Design review of a minibinder against an anti-sigma factor

This site on an anti-sigma factor from an Actinomycetota bacterium sets hydrophobic helical surfaces beside charged groups, many of them acidic. A binder has to cover the former while compensating the latter for any water it displaces.

The target sequence was: MEETENQIHVELPVKKEYARLLRLIVSGVASRMNFDLDGVDDLKIAVEEAYLMAMRGKVNSPLKTSFDMMADRLQITFQGTTRSQAGTEDQKENFGNFILDAVVDEMEINQSNTDFNVRMVKYL

The starting minibinder, of 65 residues, was: SLPRTRKRKRNTKNMILLLKKFVDPKTRRTLQDLLAALEAAGDDAPKVRAVFHAALEIYHETFYA

Here is the predicted structure of the unmutated complex.
Amino acid sequence: MEETENQIHVELPVKKEYARLLRLIVSGVASRMNFDLDGVDDLKIAVEEAYLMAMRGKVNSPLKTSFDMMADRLQITFQGTTRSQAGTEDQKENFGNFILDAVVDEMEINQSNTDFNVRMVKYL
Amino acid sequence: SLPRTRKRKRNTKNMILLLKKFVDPKTRRTLQDLLAALEAAGDDAPKVRAVFHAALEIYHETFYA
């Protein structure tokens, strides 16, 4: 609540048409923070992949996202609840991990039978 | 975090590895063209990034079709 000047919070349905909205949002945020074009492109890939991870994990609507614009980095979090799929065919998560590792500097993926959390960091 | 130079090289290697994993007999022609472009790019980071972003646009579009 007290961090609203440097944070943007977006809650959106978990439906494929909303991934493009997140790409637009992160493009604007990253450009305002003076990421170079490569960084902006990487962050667009990152949020799209993280959103697809939420869709594949059957995360319930809404997905809560935050964009925390820090002095030297952008931190993005995705947060939601899931319907359990018997815990765990994680093969799709393996590809998502590789994509995120290629485009962000730090990542943490915590997915259980009930919760979906992804944290991503890109340094300027 | 990694130094900026090391981060750029690490990302390029990850991009190359990921592109090689995208080869699938069903989409082989399109991805073979991208792999050929990747081989032609060598370790030229801007060219590798361009091929990687093109490949990921194709990959992500399969989820929206």

All structures and binding outcomes described here were computed, not measured. Each step made swaps in the reference, meaning the best binder so far, which initially met the target mainly through its first and third helices.

The first step changed aspartate 44 to asparagine, histidine 53 to lysine and histidine 60 to proline. Asp44 had no lasting contact, His53 touched target Asp41, Asp42 and Ile45, and His60 met target Glu48, Glu49 and Leu52. Predicted binding was weaker. No reliable pose emerged, and although proline may have disrupted the third helix, its effect was not isolated.

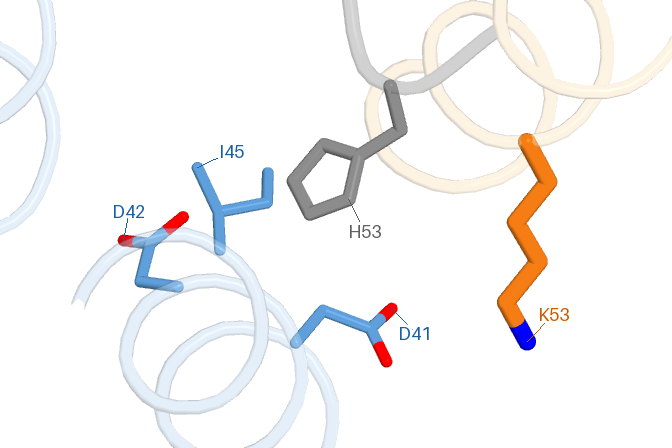
Histidine 53 to lysine, overlaid on the earlier pose near target Asp41, Asp42 and Ile45, with the old side chain gray, the new orange and target residues blue. In every panel, a dashed line is a polar contact in that particular model; a bond that most other predictions lack is treated as absent in the text.

The next step changed leucine 56 to isoleucine, tyrosine 59 to phenylalanine and tyrosine 64 to glutamine. Leu56 lay against target Ile45 and Ile99, Tyr59 against Ile99, and Tyr64 against Lys16, Ala19 and Glu48. The variant was a far better predicted binder and became the reference. In a shifted pose, Ile56 kept the same partners, Phe59 added target Phe95, Gln64 made no lasting contact, and binder Arg4 gained a salt bridge to target Asp105. Phenylalanine plausibly suited the nonpolar patch, but the credit belonged to the swaps jointly.

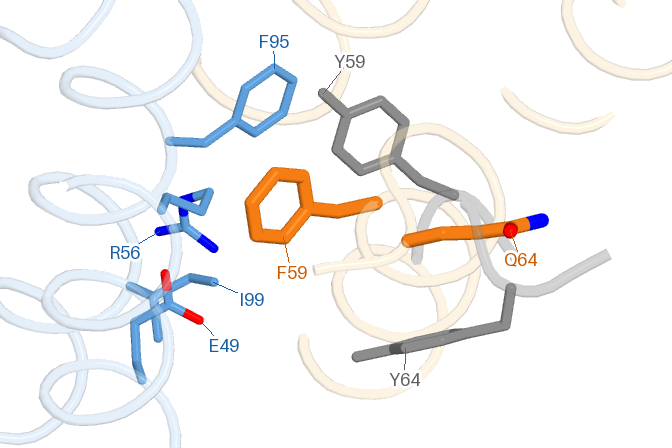
Tyrosine 59 to phenylalanine and tyrosine 64 to glutamine near target Glu49, Arg56, Phe95 and Ile99, with the old binder overlaid on the new pose.

Glutamine 64 to tyrosine then restored the original residue at a position now free of the target. The swap was predicted to be deleterious. Tyr64 hydrogen-bonded to target Glu49 and touched Leu52 and Arg56, but the binder's first helix lost some contacts with target Phe95 and Phe98. Engaging the tail may have unseated that helix, suggesting that glutamine had contributed to the earlier gain.

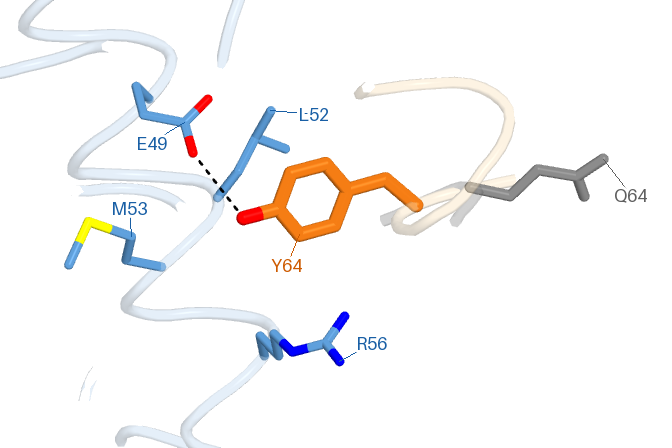
Glutamine 64 to tyrosine near target Glu49, Leu52, Met53 and Arg56.

Arginine 4 to alanine, arginine 8 to tryptophan and phenylalanine 52 to asparagine came together. The arginines formed salt bridges with target Asp105 and Asp42 respectively, while Phe52 sat among target Ile45, Ile99, Ala102 and Val103. Predicted binding was far weaker. The binder could not be placed with confidence; a polar amide in that hydrophobic cluster was one possible cause.

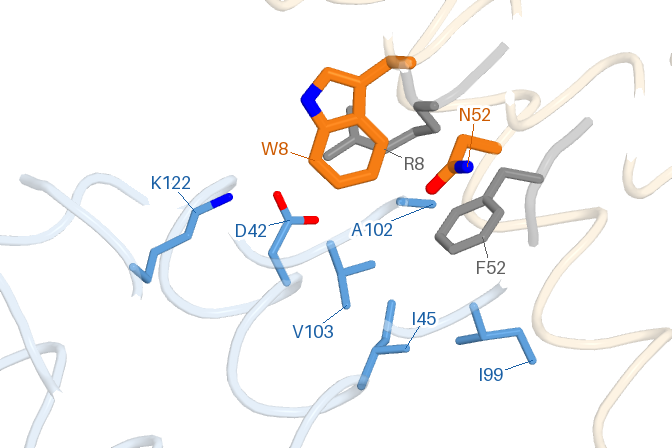
Arginine 8 to tryptophan and phenylalanine 52 to asparagine near target Asp42, Ile45, Ile99, Ala102, Val103 and Lys122.

Another step combined arginine 4 to histidine, lysine 7 to tyrosine and phenylalanine 59 to tyrosine. Arg4 paired with target Asp105, Lys7 hydrogen-bonded to the backbone of target Asp101 and Val104, and Phe59 covered target Phe95 and Ile99. This design was expected to be a much weaker binder. Tyr59 added a hydrogen bond to target Arg56, but His4 disengaged and Tyr7 merely rested against target Asp101. Losing the first helix's polar anchors probably outweighed the new bond.

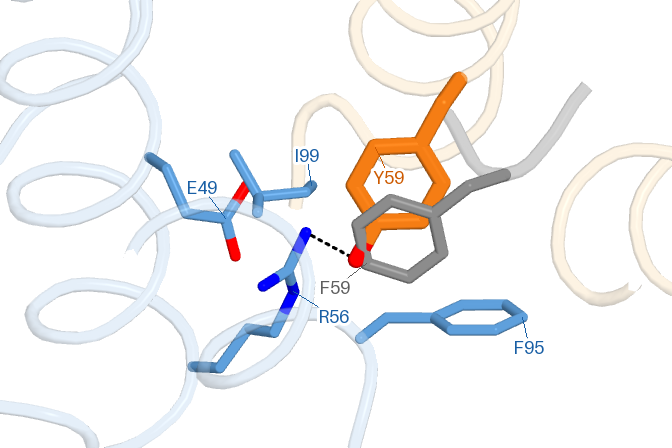
Phenylalanine 59 to tyrosine near target Glu49, Arg56, Phe95 and Ile99.

Arginine 4 to lysine and phenylalanine 59 to valine revisited those contacts, alongside asparagine 11 to aspartate. Asn11 had hydrogen-bonded to target Asp101 and touched Phe98 and Ala102. The result was a far poorer predicted binder. The pose moved, Lys4 and Asp11 had no stable partners, and Val59 reached only target Phe95. Repulsion between the new carboxylate and target Asp101 may have contributed.

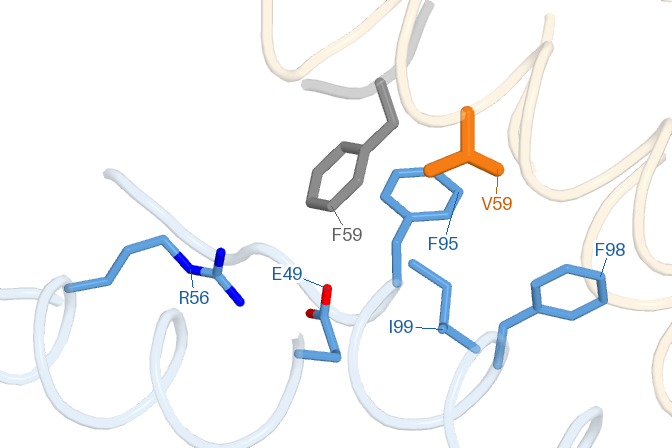
Phenylalanine 59 to valine near target Phe95, Phe98 and Ile99.

Leucine 19 to glutamate altered a first-helix residue resting on target Phe95. It was predicted to be strongly deleterious. Glu19 made no lasting contact, the pose shifted, and binder Lys7 lost its hydrogen bonds to the target backbone. The likely reason was the cost of burying a charge against an aromatic ring.

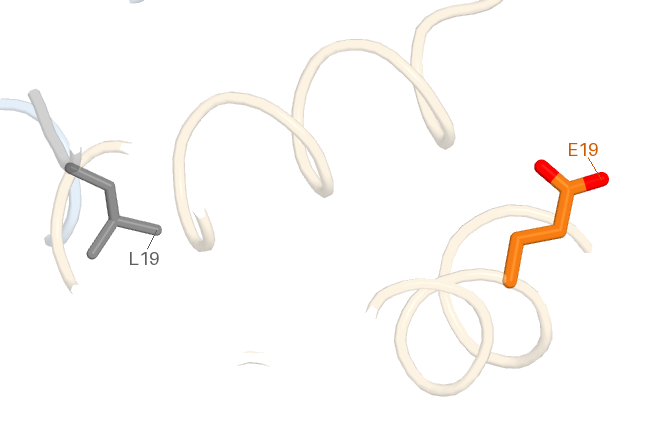
Leucine 19 to glutamate, with the old binder overlaid on the new pose and no target residue near enough to draw.

The following step changed lysine 7 to valine, arginine 49 to glutamine and phenylalanine 52 to threonine. Lys7 held the target backbone, Arg49 formed salt bridges with target Asp38, Asp41 and Asp42, and Phe52 filled the hydrophobic cluster. Predicted binding was much weaker. Val7 lost contact, Gln49 hydrogen-bonded to target Asp38 and Asp42 without offsetting their charge, and Thr52 touched only target Ala102. Any of these losses could have mattered.

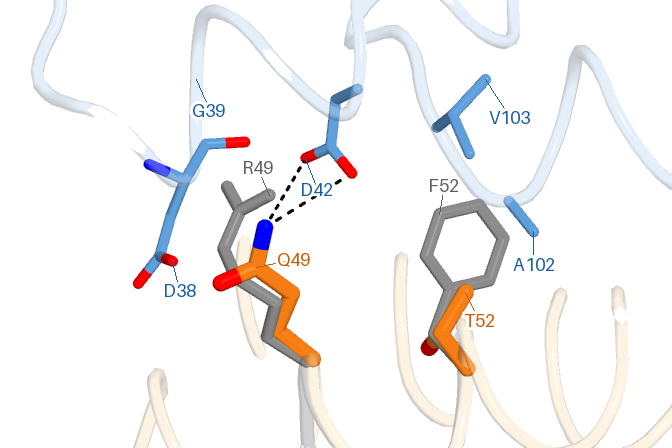
Arginine 49 to glutamine and phenylalanine 52 to threonine near target Asp38, Asp42, Ala102 and Val103, with the old binder overlaid on the new pose.

Phenylalanine 22 to valine, phenylalanine 59 to threonine and histidine 60 to aspartate followed. Phe22 had touched target Gln91, Phe59 target Phe95 and Ile99, and His60 target Leu52. The combination was a far poorer predicted binder. It yielded no trustworthy pose, perhaps because smaller side chains covered too little of the target.

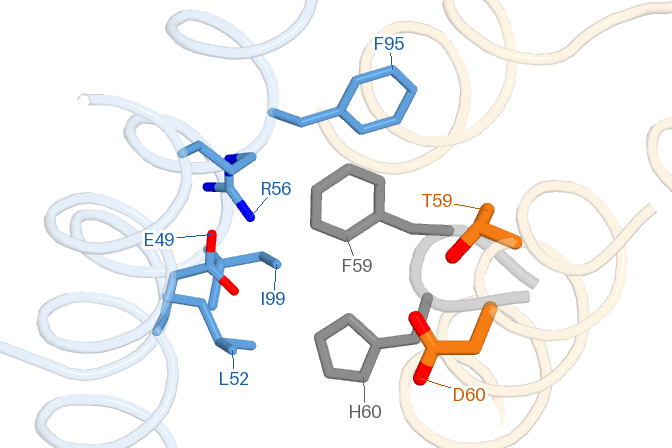
Phenylalanine 59 to threonine and histidine 60 to aspartate, overlaid on the earlier pose near target Glu49, Leu52, Arg56, Phe95 and Ile99.

Next came lysine 7 to glutamate, leucine 19 to tyrosine and arginine 49 to methionine. The old residues had met the target's backbone, its Phe95 and its aspartate cluster, respectively. These swaps were predicted to be highly deleterious. No dependable structure showed why, though a more negative binder would plausibly suit this acidic surface less.

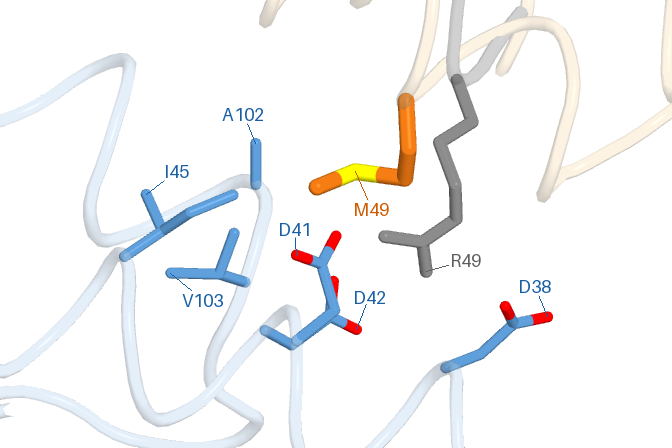
Arginine 49 to methionine, overlaid on the earlier pose near target Asp38, Asp41 and Asp42.

Asparagine 11 to alanine was combined with leucine 19 to valine and phenylalanine 63 to lysine. Asn11 bonded to target Asp101, Leu19 touched target Phe95, and Phe63 lay against target Lys92 and Phe95. The variant was expected to be a far weaker binder. Its placement was uncertain, so a lost hydrogen bond and thinner cover over Phe95 remained conjectures.

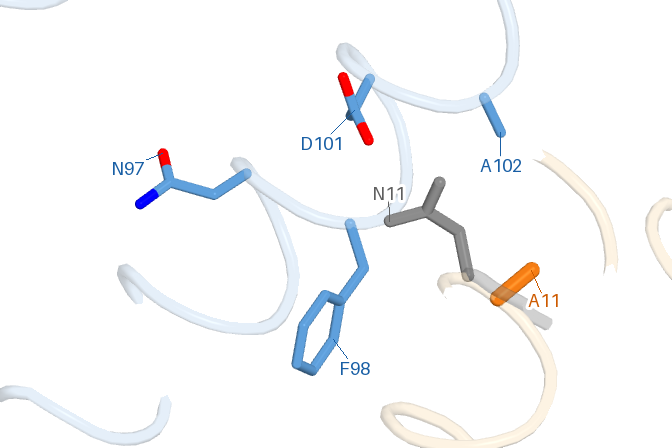
Asparagine 11 to alanine, overlaid on the earlier pose near target Asn97, Phe98, Asp101 and Ala102.

Lysine 7 to histidine, made alone, replaced the side chain bonded to the backbone of target Asp101 and Val104. Predicted binding was weaker. His7 kept only the bond to Asp101, suggesting that lysine's reach and charged amine served these carbonyls better.

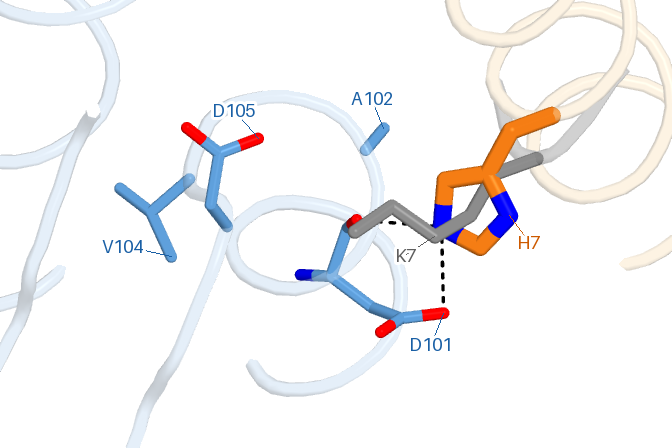
Lysine 7 to histidine near target Asp101, Ala102, Val104 and Asp105.

Leucine 19 to phenylalanine enlarged a side chain lying against target Phe95. This gave a much poorer predicted binder. Phe19 still touched Phe95, but binder Arg4 and Lys7 lost hydrogen bonds to the backbone of target Tyr123 and Val104, respectively. Taken with the glutamate result, this suggested that the position needed leucine's shape as well as its hydrophobicity.

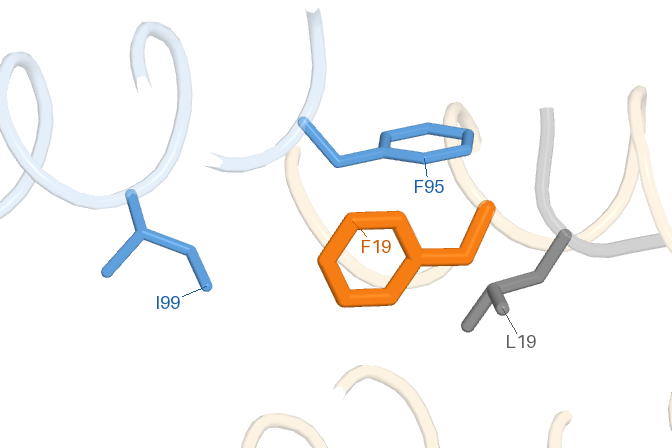
Leucine 19 to phenylalanine near target Phe95 and Ile99.

Phenylalanine 52 to tryptophan changed the ring seated among target Ile45, Ile99, Ala102 and Val103. The swap was predicted to be strongly deleterious. Trp52 lost both isoleucines, and binder Asn11 lost its hold on target Asp101. The indole was probably too large for a space that asparagine and threonine would underfill.

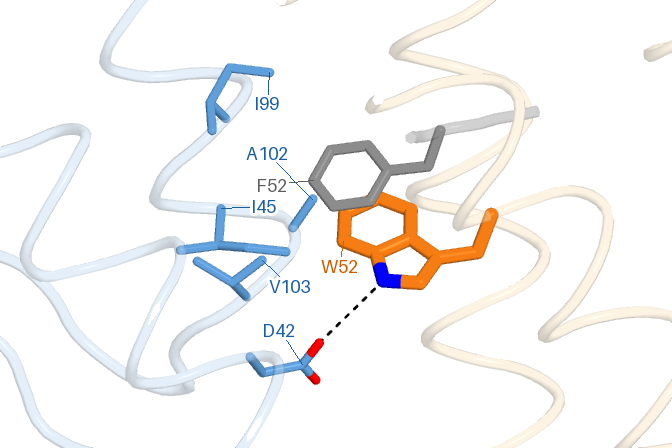
Phenylalanine 52 to tryptophan near target Ile45, Ile99, Ala102 and Val103.

Arginine 8 to methionine replaced a first-helix residue that paired with target Asp42, bonded to the backbone of Ala102 and lay near Lys122. Predicted binding was stronger, and this design became the reference. Met8 only grazed target Asp42, Ala102 and Val103, so new contacts did not explain the gain. Relief of repulsion from target Lys122 was a possible cause.

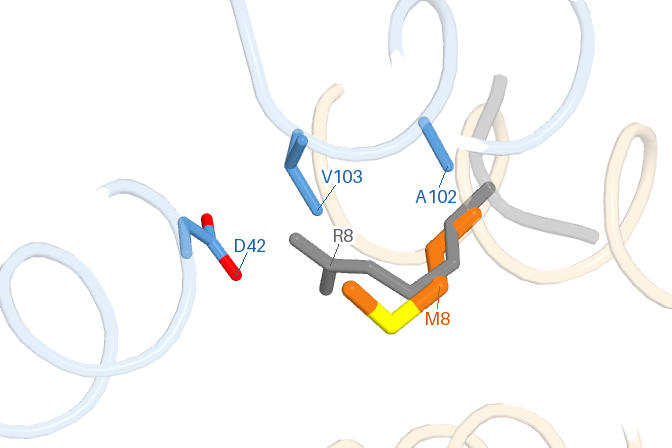
Arginine 8 to methionine near target Asp42, Ala102 and Val103.

Methionine 15 to leucine, leucine 18 to tyrosine and leucine 19 to aspartate were made on that reference. All the old residues touched target Phe95, and Met15 also reached Phe98 and Ile99. Predicted binding was far weaker. In a shifted pose, Leu15 lacked the contact with target Ile99, Tyr18 moved to target Arg56, and Asp19 disengaged. The acid at position 19 was a likely contributor, as glutamate had been.

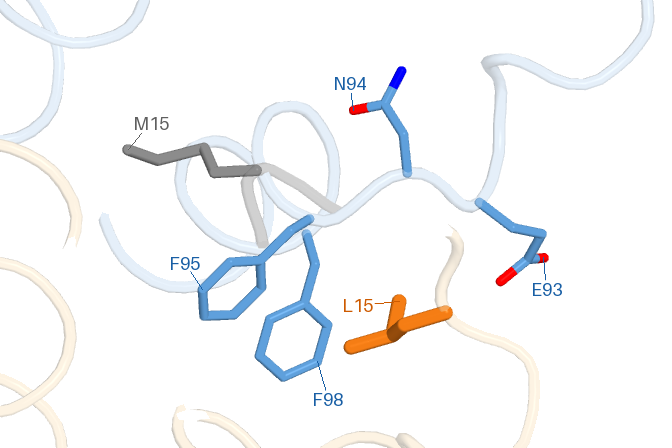
Methionine 15 to leucine near target Glu93, Asn94, Phe95 and Phe98, with the old binder overlaid on the new pose.

The best design carried arginine 8 to methionine, leucine 56 to isoleucine, tyrosine 59 to phenylalanine and tyrosine 64 to glutamine. It was a far better predicted binder than the start, with a confidently modelled interface.

Its sequence was: SLPRTRKMKRNTKNMILLLKKFVDPKTRRTLQDLLAALEAAGDDAPKVRAVFHAAIEIFHETFQA

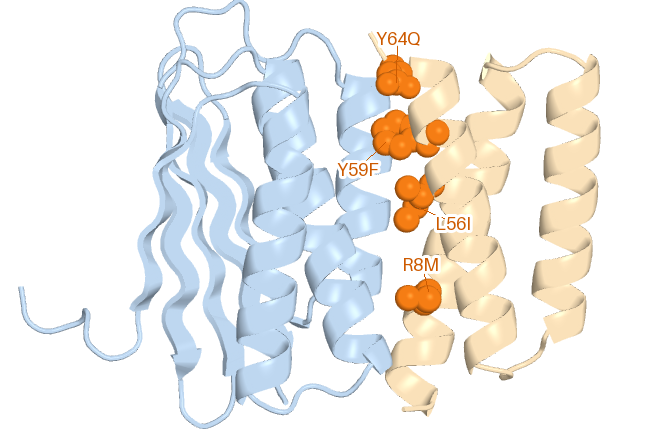
The final complex, with the target pale blue, the binder pale orange and side chains that differ from the start as orange spheres.

The predictions favored a closely fitted hydrophobic core. Binder Met15, Leu18, Leu19, Phe59 and Phe63 surrounded target Phe95, while binder Phe52 and Ile56 covered target Ile45 and Ile99. Around this core they favored matched polar groups: binder Arg49 at target Asp38, Asp41 and Asp42, binder Arg4 at target Asp105, binder Asn11 at target Asp101, and binder Lys7 at the neighboring target backbone. Single swaps supported lysine at 7, methionine at 8, leucine at 19, phenylalanine at 52 and glutamine at 64; the other preferences rested on modelled contacts and combined swaps.

The predictions disfavored an acid at binder position 19, bulkier aromatics at 19 or 52, arginine at 8 near target Lys122, and tyrosine at 64. Keeping both helices seated appeared to matter more than adding a bond at the edge of the site.